A proline sits at the end of a strand in this target, its ring offering a small nonpolar surface between a helix and an arginine-bearing loop. The target is a putative Se/S carrier protein-like domain-containing protein from bacteria, and the binder is a nanobody. Nothing here comes from a binding experiment: every structure and outcome is a prediction.

Target sequence: MKKEGCYVLILPSIHHILKVEKGAKSRSISVELIPTPRQISSDCGMAVELYPEVLERLLAMVTEINVPDWELYRREGGDYQLVREPGATGSQA

Starting nanobody: QVQLQESGGGLVQAGGSLRLSCAASGSTFRLDVMGWYRQAPGKQRELVAVIADRDAGYADSVKGRFTISRDNAKNTVYLQMDSLRPEDTAVYYCNAKSQQNPDEKYWGQGTQVTVSS

Here is the predicted structure of the unmutated complex.
């Protein structure tokens, strides 16, 4: 399925990927684990894909479970644009 | 065209071991992420283990008991399951994804693992 407008969450390790997947599942937030797109530079070969409808719920959860150093990309026209990261979108103080 | 075939399931006593295999065929591109999921009756499908390149990750419930590995020459992923418990009873599914075809998801048909007490 083409994923124009979907988001890709980049995390620093597979450990963090699995923590996010588990947290999403327990909250009924639909996400998918994918290979990191080639256009995105990352030390981790896996990423979390999500549709826009769950974005704010997922990011709230990521903050709640204290997953650090994430980056959020949006798929546009076959490319990926960095659109959010921690501290830029209302991190808890 | 890409087909994943699981094998190695069966009935085993608690404390025993099984080794699952998942052979991929029909792919003209690299399968970059492979993994094992499981689904017990009445429960949601859950991630068990995943392997990407050289890195592997495990659900907390299986860490230390299960080991995922892959043989890239054979396009095959394995799940070594040791110290099995009745709670591990489920249908185990192989999954694969590729960076070269990122919109495609490949699933096997599943293999039953039953752990008796």
């Amino acid at each position: 399925m083409k994923k124009e407008g979907c988001y890709v969450l980049i995390l620093p390790s597979i450990h963090h990927i699995l923590k996010v997947e588990k947290g999403a599942k327990s909250r009924s937030i639909s996400v998918e684990l994918i290979p990191t797109p080639r256009q995105i530079s990352s030390d981790c070969g896996m990423a979390v894909e999500l549709y826009p409808e769950v974005l704010e719920r997922l990011l709230a959860m990521v903050t709640e479970i204290n997953v650090p150093d994430w980056e959020l990309y949006r798929r546009e026209g076959g490319d990926y644009q960095l659109v959010r990261e921690p501290g830029a979108t209302g991190s808890q103080a | 065209q890409v087909q994943l075939q699981e094998s190695g399931g069966g009935l085993v006593q608690a404390g025993g071991s099984l080794r699952l295999s998942c052979a991929a065929s029909g792919s003209t591109f690299r399968l970059d992420v492979m993994g094992w999921y499981r689904q017990a009756p009445g429960k949601q499908r859950e991630l068990v283990a995943v392997i990407a390149d050289r890195d592997a990750g495990y659900a907390d419930s299986v860490k230390g008991r299960f080991t995922i590995s892959r043989d890239n020459a054979k396009n095959t992923v394995y799940l070594q399951m040791d110290s099995l418990r009745p709670e591990d009873t489920a249908v185990y599914y192989c999954n694969a994804k590729s960076q070269q075809n990122p919109d495609e998801k490949y699933w096997g048909q599943g293999t039953q693992v039953t752990v008796s007490s």

Numbering runs sequentially along each chain, not by an antibody scheme. That proline is the target's P35, and the binder starts with D32, V33, K97 and Q99 around it. Binder V50, D55 and L47 meet target M46, I14 and L18, respectively, while binder D60 and K105 form salt bridges with target K22 and E32. Each trial makes swaps in the incumbent, the best design so far, and is compared with it.

Q: What is the expected effect of V50T+D103G on binding?

A: It is expected to weaken sharply, and the complex cannot be placed reliably. V50, in CDR2, rests against target M46, where threonine would bring a hydroxyl to a greasy spot. D103, in CDR3, only grazes target K2 and K3. Either swap could be responsible.

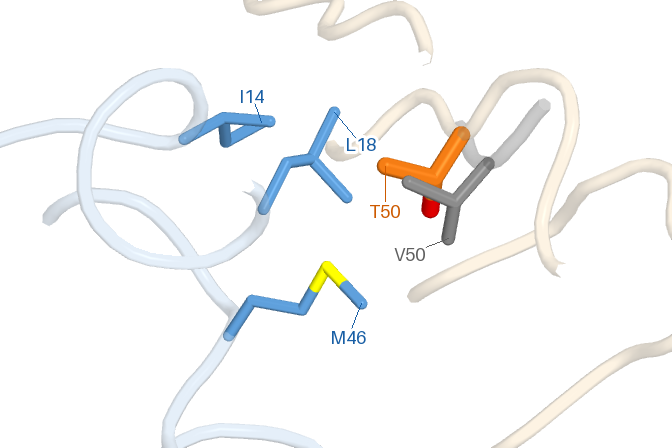
V50T beside target I14, L18 and M46, with the old side chain gray, the new one orange and target residues blue. Dashes in these pictures mark polar contacts in a single prediction; the text counts only contacts that most of the models share.

Q: True or false: D55F+K97L+S98T would boost affinity.

A: False; predicted affinity plunges, with no dependable binding mode. K97, in CDR3, lies along target L33 and P35 and hydrogen-bonds to the L33 backbone, which leucine's side chain cannot do. Phenylalanine adds bulk by target I14, and S98 only brushes P35. The blame cannot be divided.

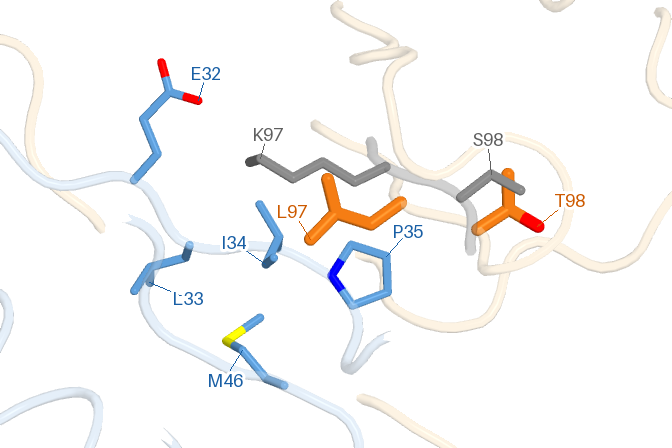
K97L and S98T near target E32, L33, I34, P35 and M46.

Q: Would A52P+G57S be a gain or a loss?

A: A large predicted loss, leaving the binder's position uncertain. Both original CDR2 residues skim target I14, and G57 also skims L18. Adding a proline and removing a glycine may disturb the loop's shape.

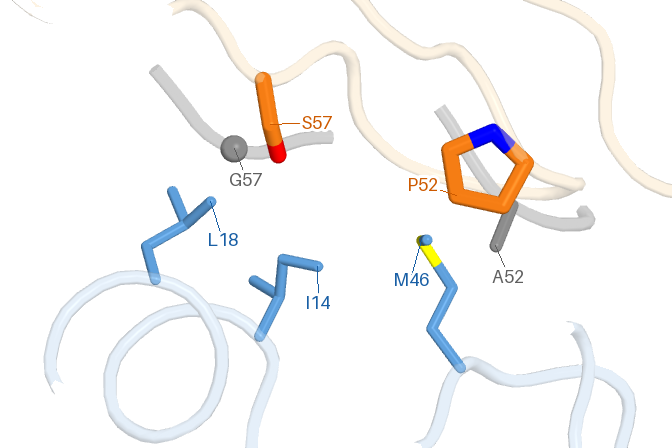
A52P and G57S near target I14, L18 and M46.

Q: What should Q100E+P102I do to binding?

A: It is expected to strengthen, and this becomes the incumbent. Neither CDR3 position had a steady contact. Now E100 forms a salt bridge with target R38, and I102 covers target P35 and P37, a natural match of nonpolar surfaces. Binder Q99 adds hydrogen bonds to the target's S41 and D43 backbone, though it and binder D32 leave P35.

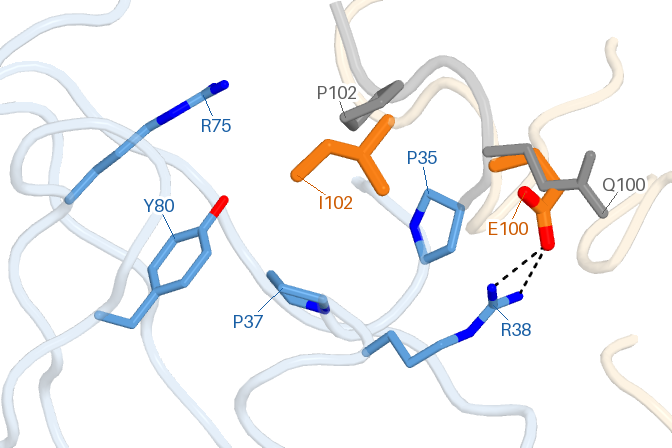
Q100E and P102I with target P35, P37, R38, R75 and Y80.

Q: True or false: D55L+A56V+D103Y would raise affinity.

A: False; computed affinity falls steeply, and no convincing complex emerges. In the incumbent, D103 touches target K3 and pairs with R75, albeit near the like-charged E49. Tyrosine forfeits that salt bridge, while the other swaps add nonpolar bulk beside target I14.

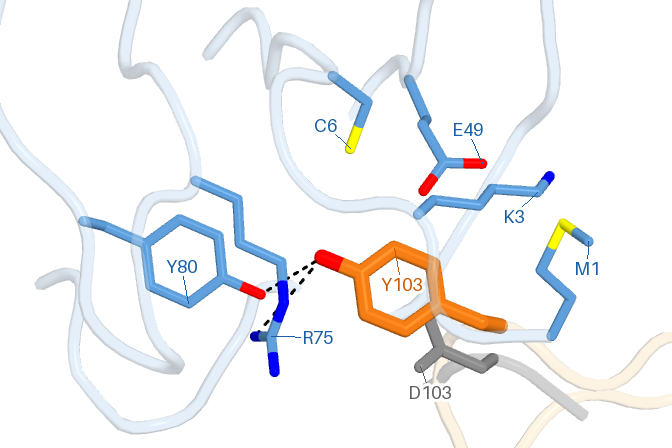
D103Y among target K3, E49, R75 and Y80.

Q: Is V33S+Q99Y a gain or a loss?

A: A predicted loss. At position 33, in CDR1, serine keeps target M46 but gives up P35. Y99 leans on target P37 and R38 and hydrogen-bonds to Q39, replacing glutamine's bonds to the T36, S41 and D43 backbone. Binder I102 also loses P37. Thinner cover over the prolines may outweigh a new salt bridge from binder D32 to R38.

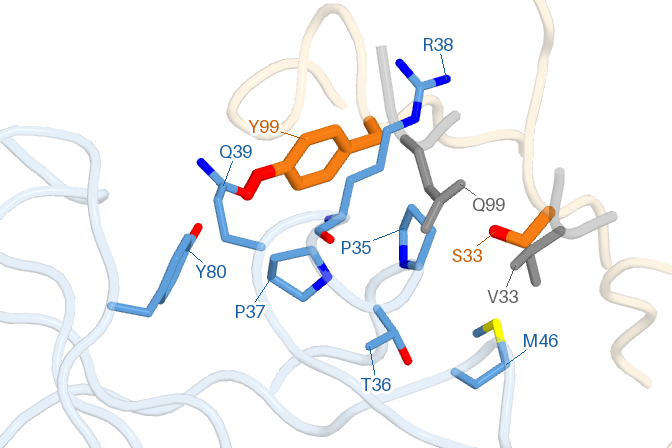
V33S and Q99Y with target P35, P37, R38, Q39 and M46.

Q: How is binding expected to respond to E100L+D103E?

A: It should diminish. Leucine finds no steady partner in place of the salt bridge to target R38, and E103 keeps target K3 but loses R75. Binder I102 also slips off P35. Losing these charge pairs is a plausible cause.

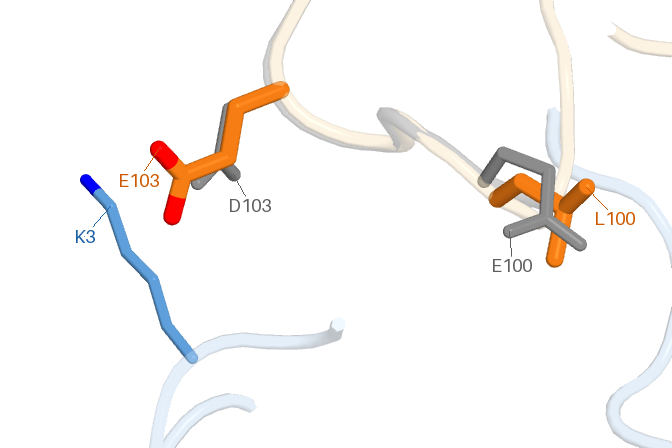
E100L and D103E with target K3, the old binder overlaid on the new pose.

Q: True or false: D32I+D53I would improve affinity.

A: False; modelled affinity goes down. Both isoleucines, in CDR1 and CDR2, touch target C44 as the aspartates did, and I32 reaches P35 too. Binder Q99 loses its bonds to the target's S41 and D43 backbone, but other contacts appear, so the drop has no clear explanation.

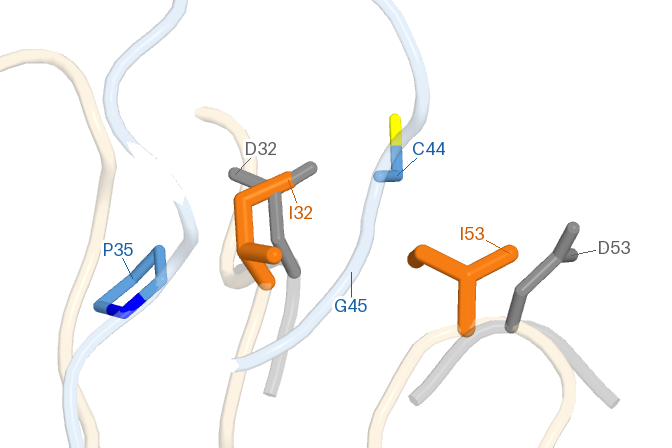
D32I and D53I beside target P35, C44 and G45.

Q: Would G57L+D103E be a gain or a loss?

A: A large predicted loss. L57 presses against target I14, I17 and L18, but the binder's framework L47 loses L18, suggesting that the new side chain crowds an existing fit. E103 lies by target K2 and K3, again without the R75 salt bridge.

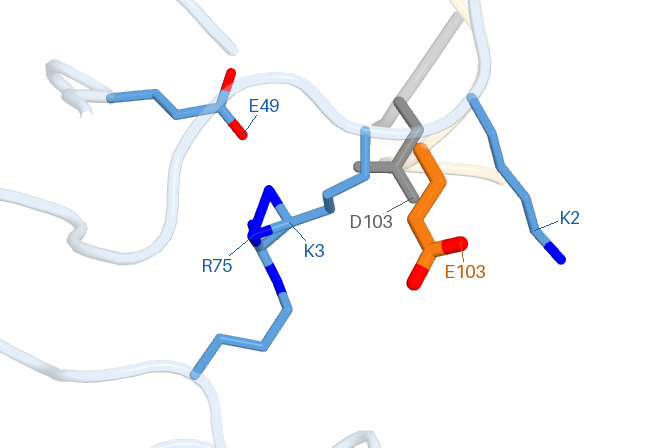
D103E near target K2, K3, E49 and R75.

Q: What effect is expected from Y58W+I102V?

A: Essentially none, so the incumbent stays. Tryptophan in CDR2 only grazes target L18, as tyrosine did. Valine still covers target P35 and P37, so a smaller branched side chain seems sufficient there.

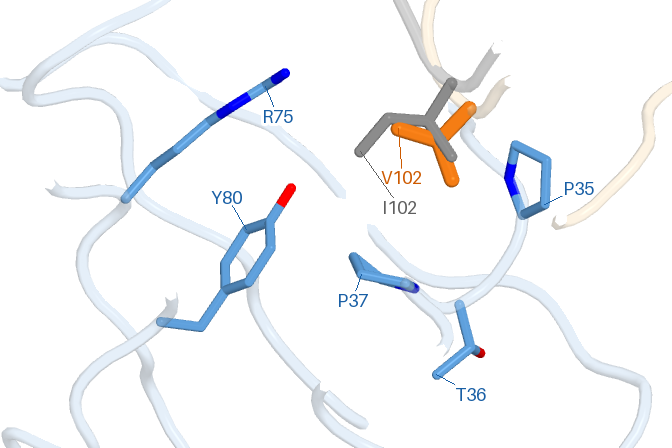
I102V with target P35, T36 and P37.

Q: True or false: A52E+G57W would boost affinity.

A: False; predicted affinity drops far, and the binder finds no reliable placement. A52 has no steady contact in the incumbent, and G57 just brushes target I14 and L18. A charge and a large ring may be too much beside this nonpolar patch.

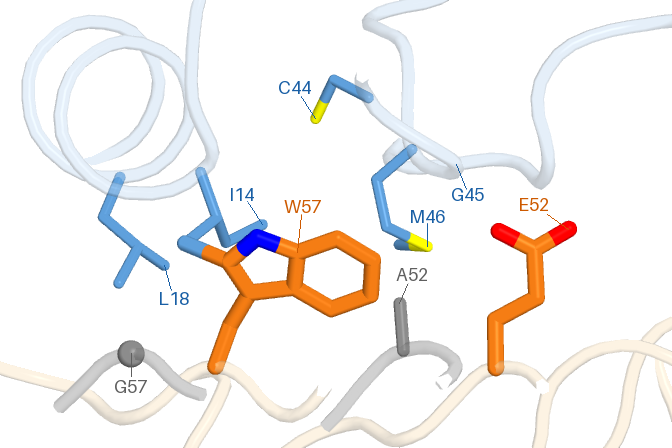
A52E and G57W near target I14, L18, C44 and M46.

Q: Gain or loss for A56V+G57R?

A: A large computed loss, with no trustworthy pose. Both original residues sit lightly against target I14. Serine, leucine, tryptophan and arginine at binder position 57 have now all accompanied steep falls, hinting that glycine's size or flexibility matters, though none was tested alone.

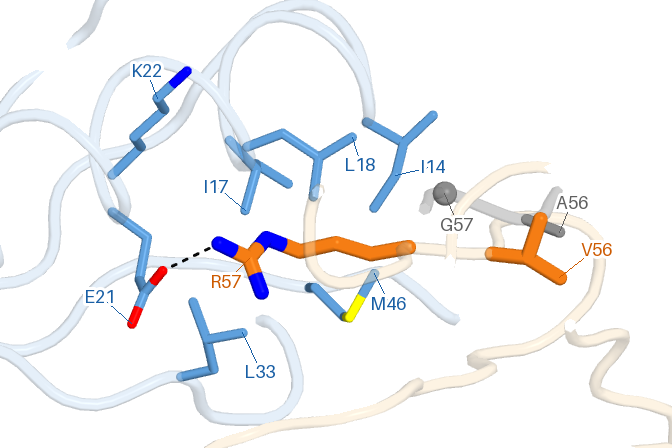
A56V and G57R near target I14, I17, L18 and E21.

Q: What is V33I+Q99W expected to do to binding?

A: Leave it about level, and the incumbent remains. I33 keeps target P35 and M46 and adds I34. W99 trades glutamine's backbone hydrogen bonds for contact with target P37, R38 and Q39. Since an aromatic is tolerated here, the earlier V33S+Q99Y loss may owe more to the serine.

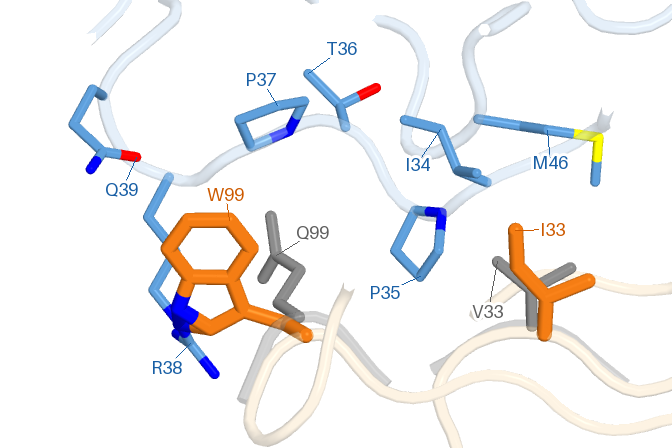
V33I and Q99W with target I34, P35, P37, R38, Q39 and M46.

Q: True or false: D55I+K97M+D103E would increase affinity.

A: True, predicted affinity goes up, making this the incumbent. I55 keeps the contact with target I14. M97 follows target L33, I34 and P35 as lysine did, but without a charge, which may suit that nonpolar strand. E103 gives up target R75, escapes E49, touches M1 and K2, and hydrogen-bonds to the K3 backbone. Binder K105 gains a bond to the L33 backbone, while Q99 loses those to S41 and D43. No swap earns sole credit, and D103E has also appeared in losing trials.

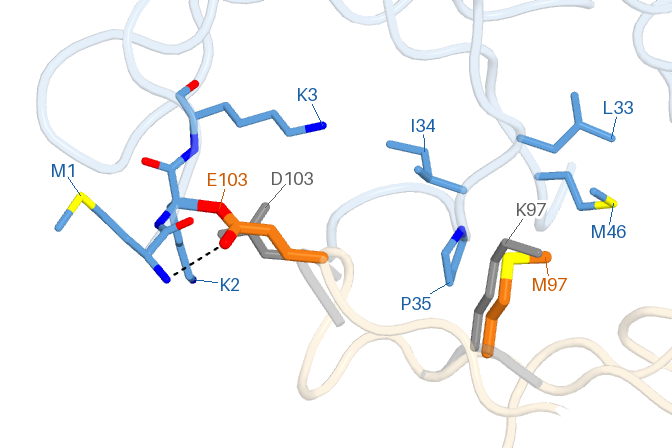
K97M and D103E with target M1, K2, K3, L33, I34 and P35.

Q: Would I55G+Q99L+K105E be a gain or a loss?

A: A predicted loss, and the binder adopts a different pose. G55 leaves target I14, L99 moves from target T36 and R38 to L18, E21 and K22, and E105 loses the L33 backbone bond. Reversing the charge near target E32 could help drive the shift.

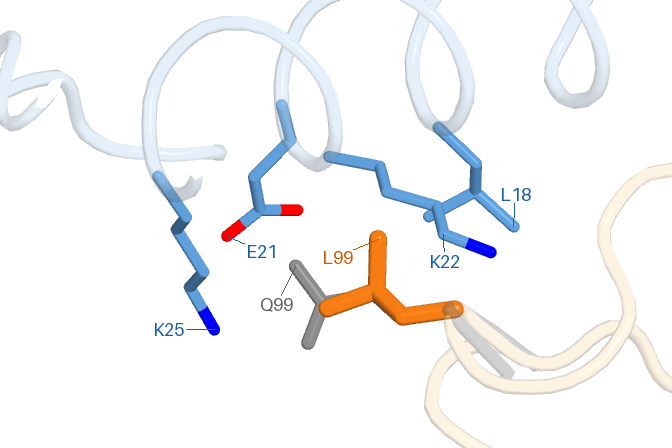
Q99L near target L18, E21, K22 and K25, the old binder overlaid on the new pose.

Q: What is the expected effect of R54E+I55N?

A: Binding is expected to improve, and the pair joins the incumbent. In CDR2, neither arginine nor glutamate at 54 holds a steady contact, and N55 meets target I14 just as isoleucine did. The contacts don't explain the gain, but position 55 apparently need not be hydrophobic.

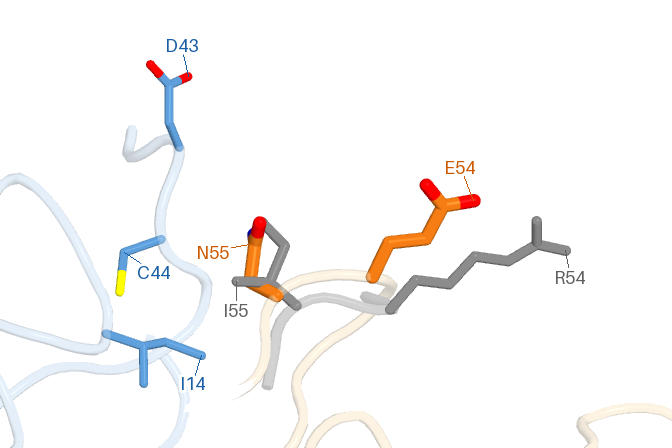
R54E and I55N near target I14, D43 and C44.

Q: True or false: V50F+A52Y would boost affinity.

A: False; modelled affinity falls sharply. F50 keeps target M46 but trades L18 for I14. Y52 spreads over target I14, C44, G45 and M46, where alanine made only glancing contact, and binder N55 loses I14. The rings probably overfill a space suited to small residues.

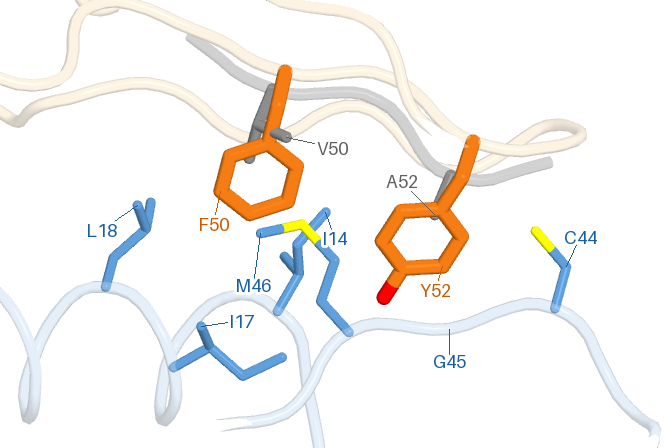
V50F and A52Y with target I14, L18, C44, G45 and M46.

Q: Is A52R+K105Y a gain or a loss?

A: A large predicted loss, with no credible binding mode. Arginine brings length and charge beside target I14 and M46. Tyrosine removes the amine through which binder K105 pairs with target E32 and bonds to the L33 backbone. Either could be costly.

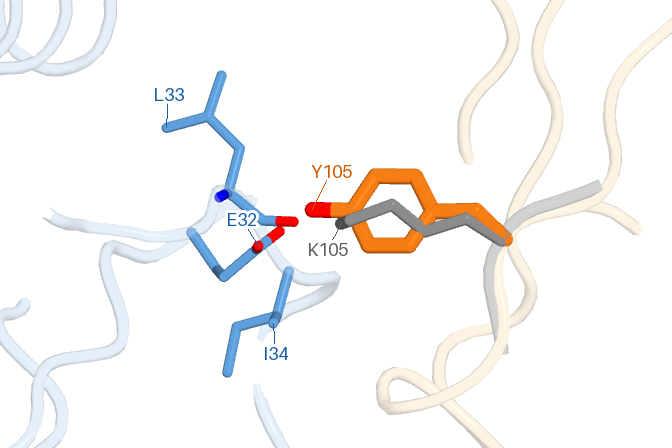
K105Y by target E32, L33 and I34, the variant overlaid on the earlier design's pose.

The best design overall carries R54E+D55N+K97M+Q100E+P102I+D103E. It is predicted to bind far better than the start, with a confidently modelled interface.

Final nanobody: QVQLQESGGGLVQAGGSLRLSCAASGSTFRLDVMGWYRQAPGKQRELVAVIADENAGYADSVKGRFTISRDNAKNTVYLQMDSLRPEDTAVYYCNAMSQENIEEKYWGQGTQVTVSS

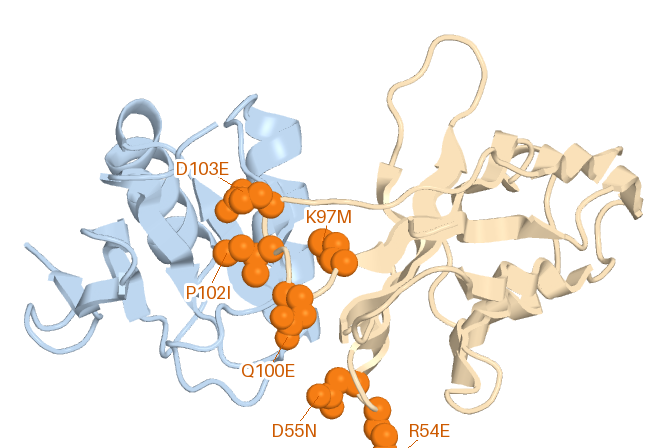
The final complex, target pale blue and binder pale orange, with side chains that differ from the start as orange spheres.

What does this target want? The predictions favor nonpolar cover around its P35: valine or isoleucine at binder positions 33 and 102, and methionine at 97. Around that core they favor complementary charges, with binder E100 facing target R38, K105 facing E32 and the untested framework D60 facing K22. Binder Q99 bonds to the target's T36 backbone, though tryptophan seems tolerated there, and E103 lies against target K3.

Against target I14, L18 and M46, the predictions favor a modest fit from binder L47, V50 and N55, with A52 and G57 left small. They argue against crowding this patch, or removing the charges at binder positions 100 and 105. Because swaps always came in groups, these preferences remain inferences.